Designing a minibinder against ScpB

The target is the bacterial SMC-Scp complex subunit ScpB.

Target sequence: MVEEKKLTEVIETLLFVTPRSLTIQQLKDLVGTEPSTKELRQAVLQLNTEYELTGRVFRIEDVAGGFQMRTLPKVREWIRKVDAIKPFRLTPANLETLSIVAYKQPVTRAQIEFLRGVDSSSTLRTLLQRRLVRISGRAELPGRPTLYSTTKTFLEVFSLQSLKDLPTLAELDMEDESQDQLALPLMETEL

Starting binder sequence: FREAYRRLFDELAREYERAVDRGEDAVYPVNGVGREDRRVLPRSAQRVAKLRMRLTLLFIRLAEQ

This is the structural model for those sequences.
Amino acid sequence: MVEEKKLTEVIETLLFVTPRSLTIQQLKDLVGTEPSTKELRQAVLQLNTEYELTGRVFRIEDVAGGFQMRTLPKVREWIRKVDAIKPFRLTPANLETLSIVAYKQPVTRAQIEFLRGVDSSSTLRTLLQRRLVRISGRAELPGRPTLYSTTKTFLEVFSLQSLKDLPTLAELDMEDESQDQLALPLMETEL
Amino acid sequence: FREAYRRLFDELAREYERAVDRGEDAVYPVNGVGREDRRVLPRSAQRVAKLRMRLTLLFIRLAEQ
């Protein structure tokens, strides 16, 4: 297309000013010429190549079904000097509840509490407040209890492209080359 | 069987907290610095959290037997 250079400029503009991931469909809608998914990915690759060759301190990453511009780790200490917000934290209970929602969604509070063995109203409230979990409907059960599912924010916080990228039982050693002291005790007693 | 893994979960919870505090390999959404709803966990903390997610999945599978 005559406008390949213009496509990269438009994509860069949109990702530069938008702090959230823009999905591929959102980008197609915003660009207005309806570029193919392949054209979008090629433009991103071209931009990242240029950023690397020119020593930029950011890259476009695949996140949450789209693209997001993120800083390189090497500049994190400079960014911390201007970032007044407390580090993002999840308690063990919040992470446990979030994990159950992620793997079993759509799920009710009762189903979460069955697996956790404790009341989960407080953890669900926190996850809703932080927008990691959303109300996704009502179950076809007596009382029509609320159903919960994860959000796009969950994918962004954990740098996941999609729910298919959640850890599986078979991926233990492939995801953690740098956690030498965090290796799990062997799961030798699998039934 | 959940009791057998409780100590491992507690250890990973402490390591997660330390990884968040250290902030190793942190990345920031451009134009998202200072926005609480635009946080990304440091990559080191993501790795620990994913290990805990894997253990939670194991618990789910064991509870379904």

All structures and binding effects here are model predictions, so experiments might show something different.

1. Judge the binder variant Tyr28Ser with Arg54Trp, where loop Tyr28 rests on target Arg76 and Ile79, and helical Arg54 on target Pro167 and Leu172: does predicted binding drop? Yes, it drops, and the starting design stays. Ser28 keeps the backbone hydrogen bonds to target Thr71 but loses the ring's packing, while Trp54 adds target Leu169. Either the very small serine or the bulky tryptophan could be responsible.

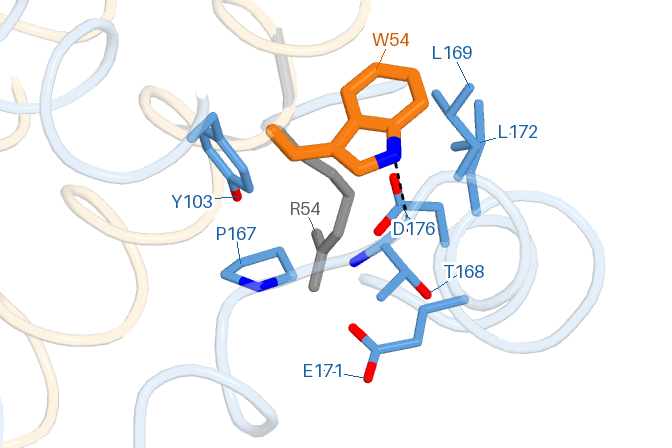
Arg54Trp near target Pro167, Leu169 and Leu172, with the old side chain gray, the new one orange and target residues blue. Dashes in these pictures mark polar contacts in a single prediction; the discussion ignores those that don't recur across predictions.

2. Loop Gly34 grazes target Asp83 and Ile85, and second-helix Val48 has no lasting target contact. Is the Gly34Tyr, Val48Tyr variant expected to bind worse? Yes, worse. Tyr34 lies against target Val82, Ala84 and Ile85, and Tyr48 only skims target Leu182. Binder Val33 loses target Ile79 and Asp83, suggesting that the added bulk displaces the loop.

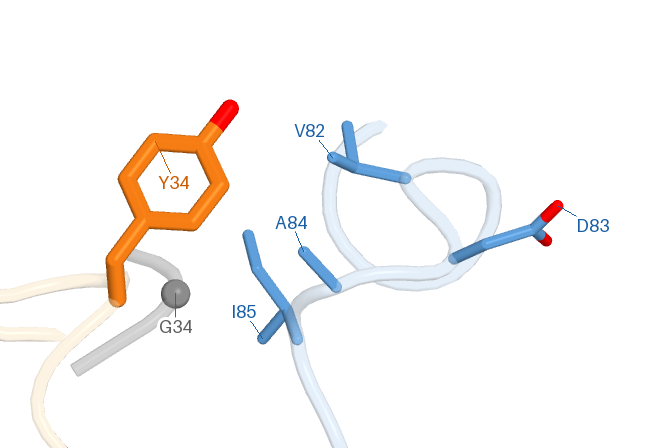
Gly34Tyr beside target Val82, Asp83, Ala84 and Ile85.

3. In the second helix, Gln46 hydrogen-bonds to target Ser159, and Met53 nestles among target Tyr103, Phe154, Phe158 and Pro167. Is the Gln46Asn, Met53Val variant worth pursuing? No, it is predicted to bind far worse. No reliable bound structure emerges. Both side chains are shorter and may fall short of their partners.

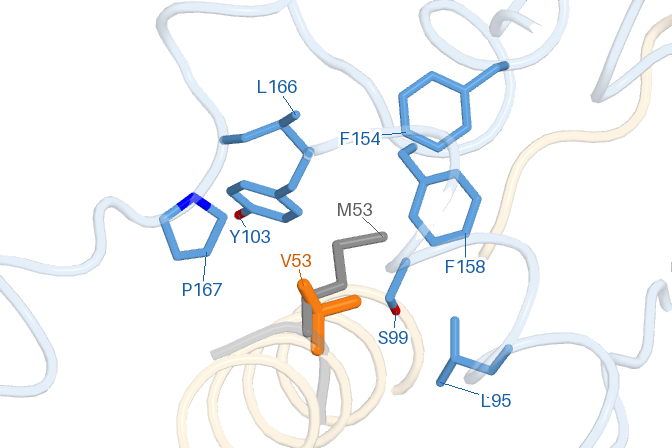
Met53Val among target Tyr103, Phe154, Phe158 and Pro167.

4. In the loop, Val30 touches target Phe16, Met69 and Arg70, and Arg39 touches target Ile85 and Phe88. Does the Val30Trp, Arg39Ile variant bind less well than the best design so far? No, about as well in the prediction, and it is not kept. Trp30 reaches target Phe58, while Ile39 meets target Phe88, Leu132 and Val157. The new hydrophobic packing may offset lost polar contacts, including binder Glu17's salt bridge to target Arg89.

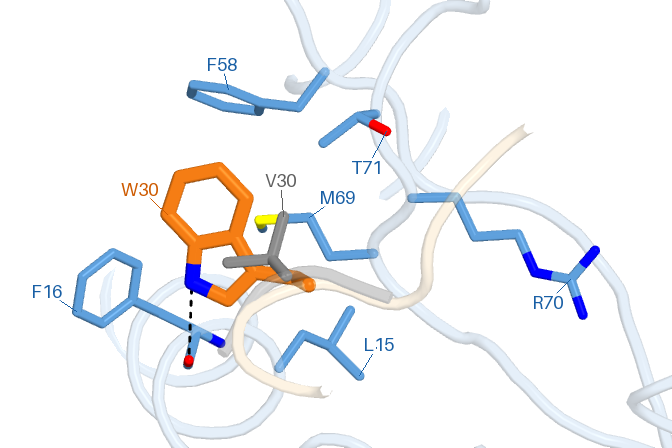
Val30Trp near target Phe16, Phe58 and Met69.

5. First-helix Leu8 makes no stable target contact, and loop Arg35 just brushes target Pro19. Is the Leu8Met, Arg35Ser variant an improvement? No, it is a predicted step backward. Met8 also finds no partner, and Ser35 only grazes target Ile85. Binder Arg22 loses its hydrogen bond to target Arg80, but the mutated residues' own contacts do not explain the result.

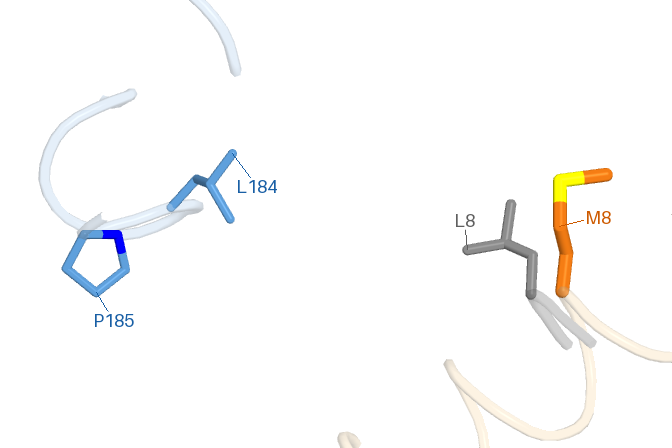
Leu8Met with target Leu184 and Pro185.

6. Loop Tyr28 leans on target Arg76 and Ile79, and loop Arg38 on target Pro19 and Arg20. How would you characterise the effect of Tyr28Gln with Arg38Phe? Favourable: predicted binding improves, and both mutations carry forward. Gln28 gives up the ring's packing but retains the backbone bonds to target Thr71. Phe38 still covers target Pro19 and Arg20 without setting one positive charge beside another. Relief of that repulsion is a plausible cause, though neither mutation is tested alone.

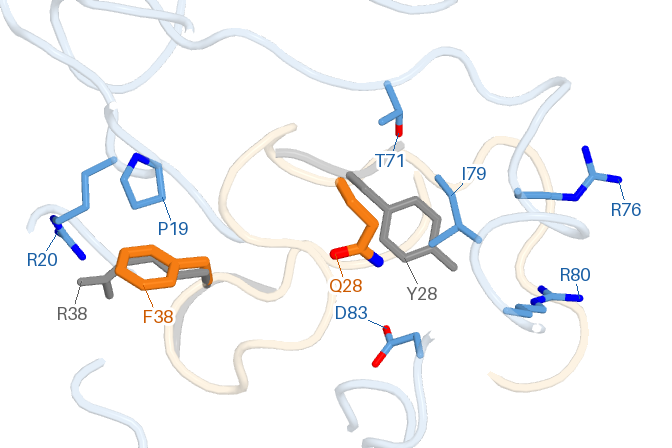
Tyr28Gln and Arg38Phe with target Pro19, Arg20, Thr71, Arg76 and Ile79.

7. Judge the Glu3Gln, Arg47Ile variant, which changes one residue in each helix, neither in steady contact with the target: does predicted binding drop? Yes, it drops. The new residues gain no partners, while binder Glu17 loses target Pro92 and binder Gln46 loses its bond to target Val157. The effect is presumably indirect.

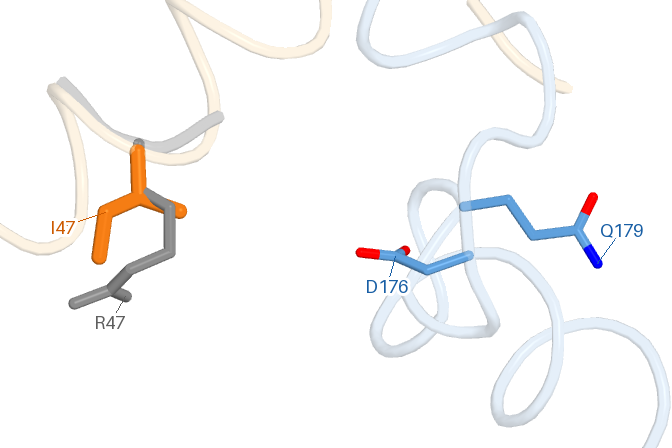
Arg47Ile with target Asp176 and Gln179.

8. In the loop, Gln28 pairs its backbone with target Thr71, and Asn31 hydrogen-bonds to the backbone of target Val17. Is the Gln28Val, Asn31Asp variant going to bind worse? Yes, far worse, by prediction. Val28 keeps the pairing and adds target Ile79, but Asp31 loses the hydrogen bond. Aspartate cannot normally donate a hydrogen bond as asparagine does, which makes it the likelier culprit.

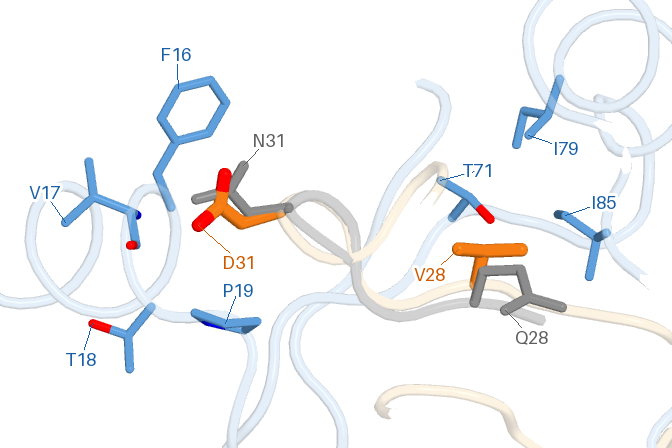
Asn31Asp and Gln28Val near target Val17, Pro19, Thr71 and Ile79.

9. Second-helix Arg52 lies on target Leu95, and Met53 sits among target Tyr103, Phe154, Phe158 and Pro167. Is the Arg52Lys, Met53Trp variant worth pursuing? No, its computed binding is worse. Lys52 keeps the same partner, and Trp53 adds target Leu95, Ser99, Leu160 and Leu166. Several contacts elsewhere disappear, so the large ring may overfill the pocket and shift the binder.

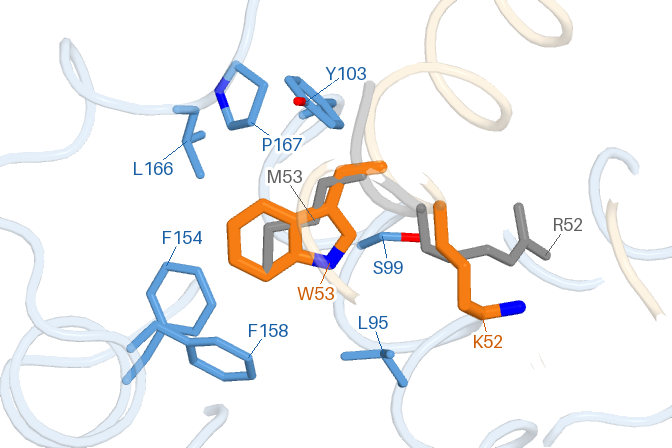
Met53Trp and Arg52Lys with target Leu95, Tyr103, Phe154 and Phe158.

10. Loop Asp25 touches target Pro73, while helical Gln46 rests on target Phe158 and hydrogen-bonds to target Val157 and Ser159. Does the Asp25Tyr, Gln46Ile variant bind less well than the best design so far? Yes, far less well in the prediction. The binder cannot be placed with confidence. Isoleucine's side chain cannot form glutamine's hydrogen bonds, and the similar result with Gln46Asn points toward this position, although both came with a second mutation.

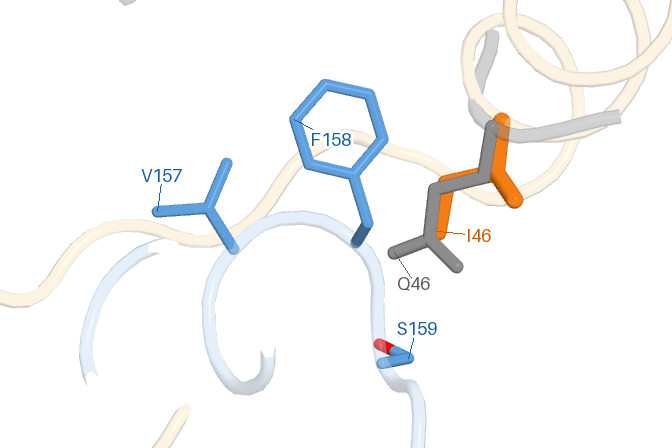
Gln46Ile beside target Val157, Phe158 and Ser159.

11. Loop Gly32 lightly touches target Pro19, and second-helix Leu57 fits against target Tyr103, Thr168 and Leu169. Is the Gly32Val, Leu57Trp variant an improvement? No, it is a large predicted step backward. The bound arrangement is too uncertain to read contacts from. Valine may strain a turn that needs glycine's flexibility, or tryptophan may be too large for leucine's place.

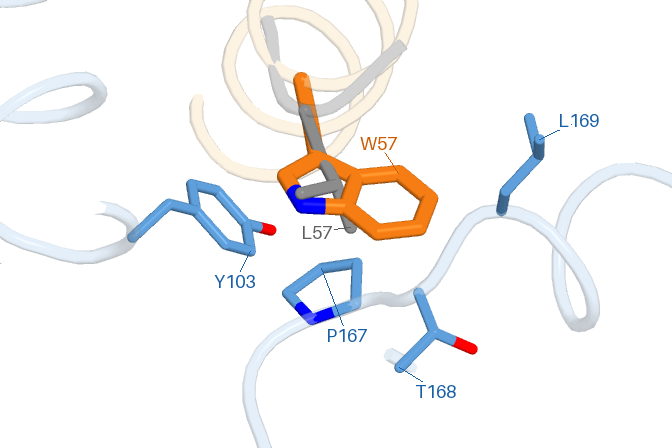
Leu57Trp near target Tyr103, Thr168 and Leu169.

12. Loop Gly23 skims target Arg76 and Arg80, while loop Arg39 forms a salt bridge with target Asp83 and touches target Ile85 and Phe88. What is the effect of Gly23Ala with Arg39Gln? Neutral: predicted binding is about unchanged, and neither is kept. Ala23's backbone bonds to target Arg76. Gln39 stays on target Phe88 and hydrogen-bonds to the target backbone there and at Lys86, perhaps making up for the salt bridge.

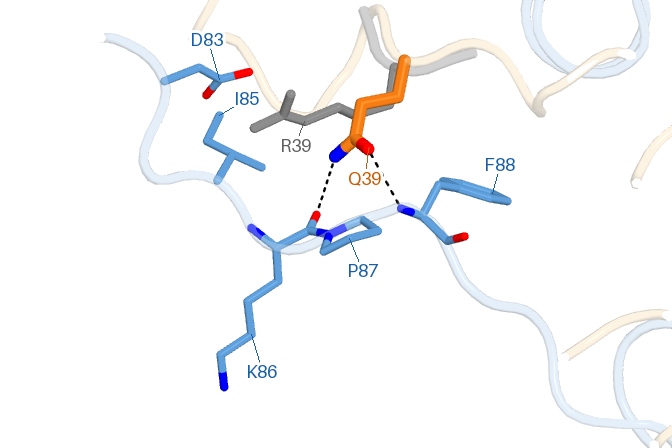
Arg39Gln with target Asp83, Lys86 and Phe88.

13. Judge the Val30Ile, Leu58Phe variant, where loop Val30 contacts target Phe16, Phe58, Met69 and Arg70, and helical Leu58 contacts target Leu169: does modelled binding drop? Yes, it drops. Ile30 retains only target Met69, and binder Phe58 hardly reaches target Leu169. Both larger residues pack less well, suggesting that shape matters here as well as hydrophobicity.

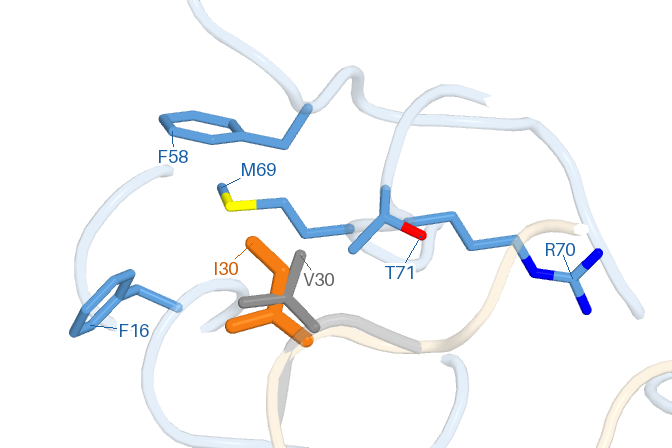
Val30Ile among target Phe16, Phe58, Met69 and Arg70.

14. One turn apart on the second helix, Arg52 touches target Leu95 and Thr56 touches target Ser99. Is the Arg52Ile, Thr56Val variant expected to bind worse? No, far better, and both mutations carry forward. Ile52 and Val56 keep the same partners, but the first helix gains contacts: binder Arg2 bonds to the backbone of target Phe114, and binder Tyr5 and Arg6 engage target Glu96. A less polar patch is probably easier to bury and may let both helices settle onto the target. The two mutations' shares cannot be separated.

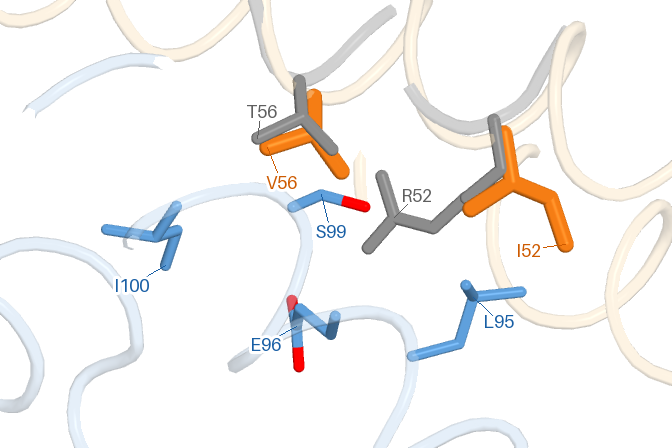
Thr56Val and Arg52Ile facing target Leu95, Glu96, Ser99 and Ile100.

15. Loop Gly23 only brushes target Arg76 and Arg80, and second-helix Leu51 has no persistent target contact. Is the Gly23Asp, Leu51Tyr variant worth pursuing? Not for binding, which is predicted to stay about level, so it is set aside. Asp23 gains a salt bridge and a backbone hydrogen bond with target Arg80, while Tyr51 finds no partner. The cost of stripping water from the charges may cancel their attraction.

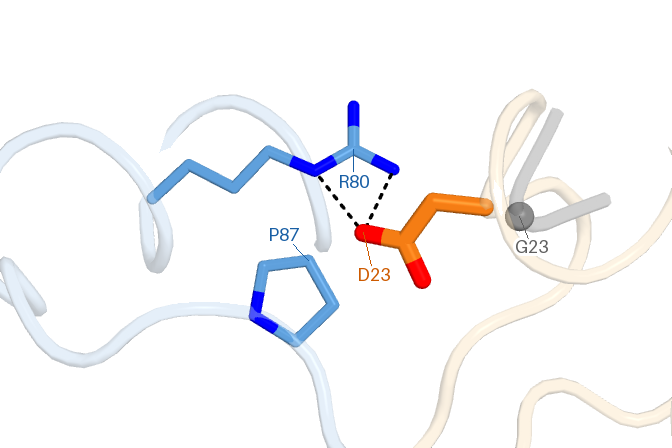
Gly23Asp with target Arg80 and Pro87.

16. In the loop, Pro29 rests on target Gln68, while Arg39 pairs with target Asp83, bonds to the backbone of target Lys86 and touches target Pro87 and Phe88. Does the Pro29Val, Arg39Met variant bind less well than the best design so far? No, about as well by prediction, and it is not adopted. Val29 adds target Pro19, and Met39 keeps only target Phe88, suggesting that arginine's polar contacts are dispensable.

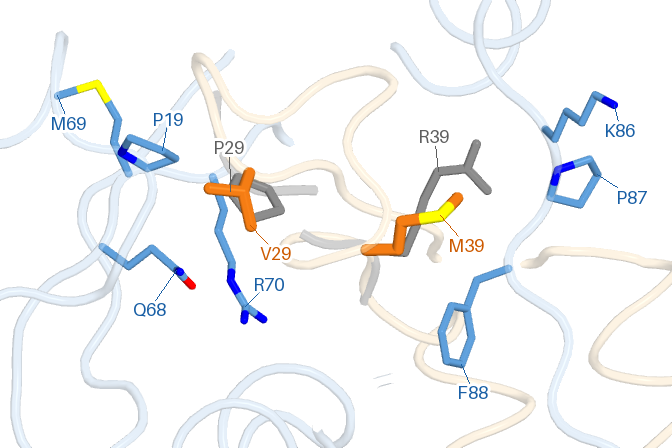
Arg39Met and Pro29Val near target Pro19, Gln68 and Phe88.

The best design overall is variant 14, which carries Tyr28Gln, Arg38Phe, Arg52Ile and Thr56Val. It is predicted to bind far better than the start, with a confidently modelled interface.

Final binder sequence: FREAYRRLFDELAREYERAVDRGEDAVQPVNGVGREDFRVLPRSAQRVAKLIMRLVLLFIRLAEQ

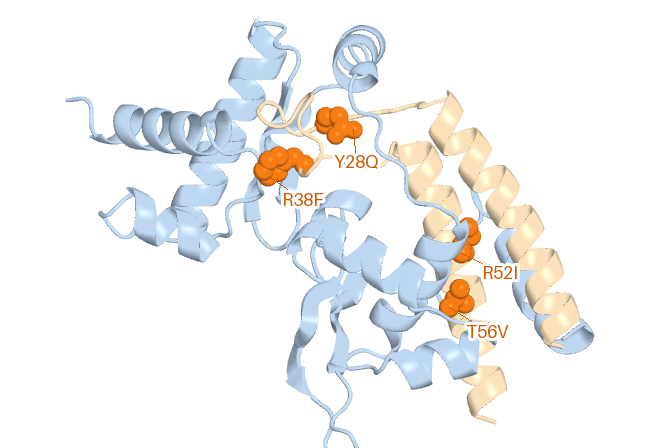
The final complex, with the target pale blue, the binder pale orange and the side chains that differ from the start as orange spheres.

The predictions favor a binder whose second helix presents moderately sized hydrophobic side chains: Ile52 and Val56 against target Leu95 and Ser99, Met53 among target Tyr103, Phe154 and Phe158, and Leu57 and Leu58 against target Leu169. They also favor keeping binder Gln46 for its hydrogen bonds to target Val157 and Ser159, and first-helix Tyr5 and Arg6 as partners for target Glu96.

In the binder's loop, they favor backbone pairing from positions 28 and 30 to target Thr71 and Met69, a hydrogen-bond donor such as Asn31 facing target Val17, and an uncharged residue such as Phe38 beside target Arg20. Binder position 39 appears tolerant, with every residue tried still touching target Phe88.

Variants are predicted to fare worse when they replace binder Asn31, Gln46 or Met53, put aromatic rings at 54, 57 or 58, use isoleucine at 30, or add bulk at Gly32 or Gly34. Because the mutations come in pairs, each of these warnings is an inference. Extra contacts or a new salt bridge do not by themselves ensure better predicted binding.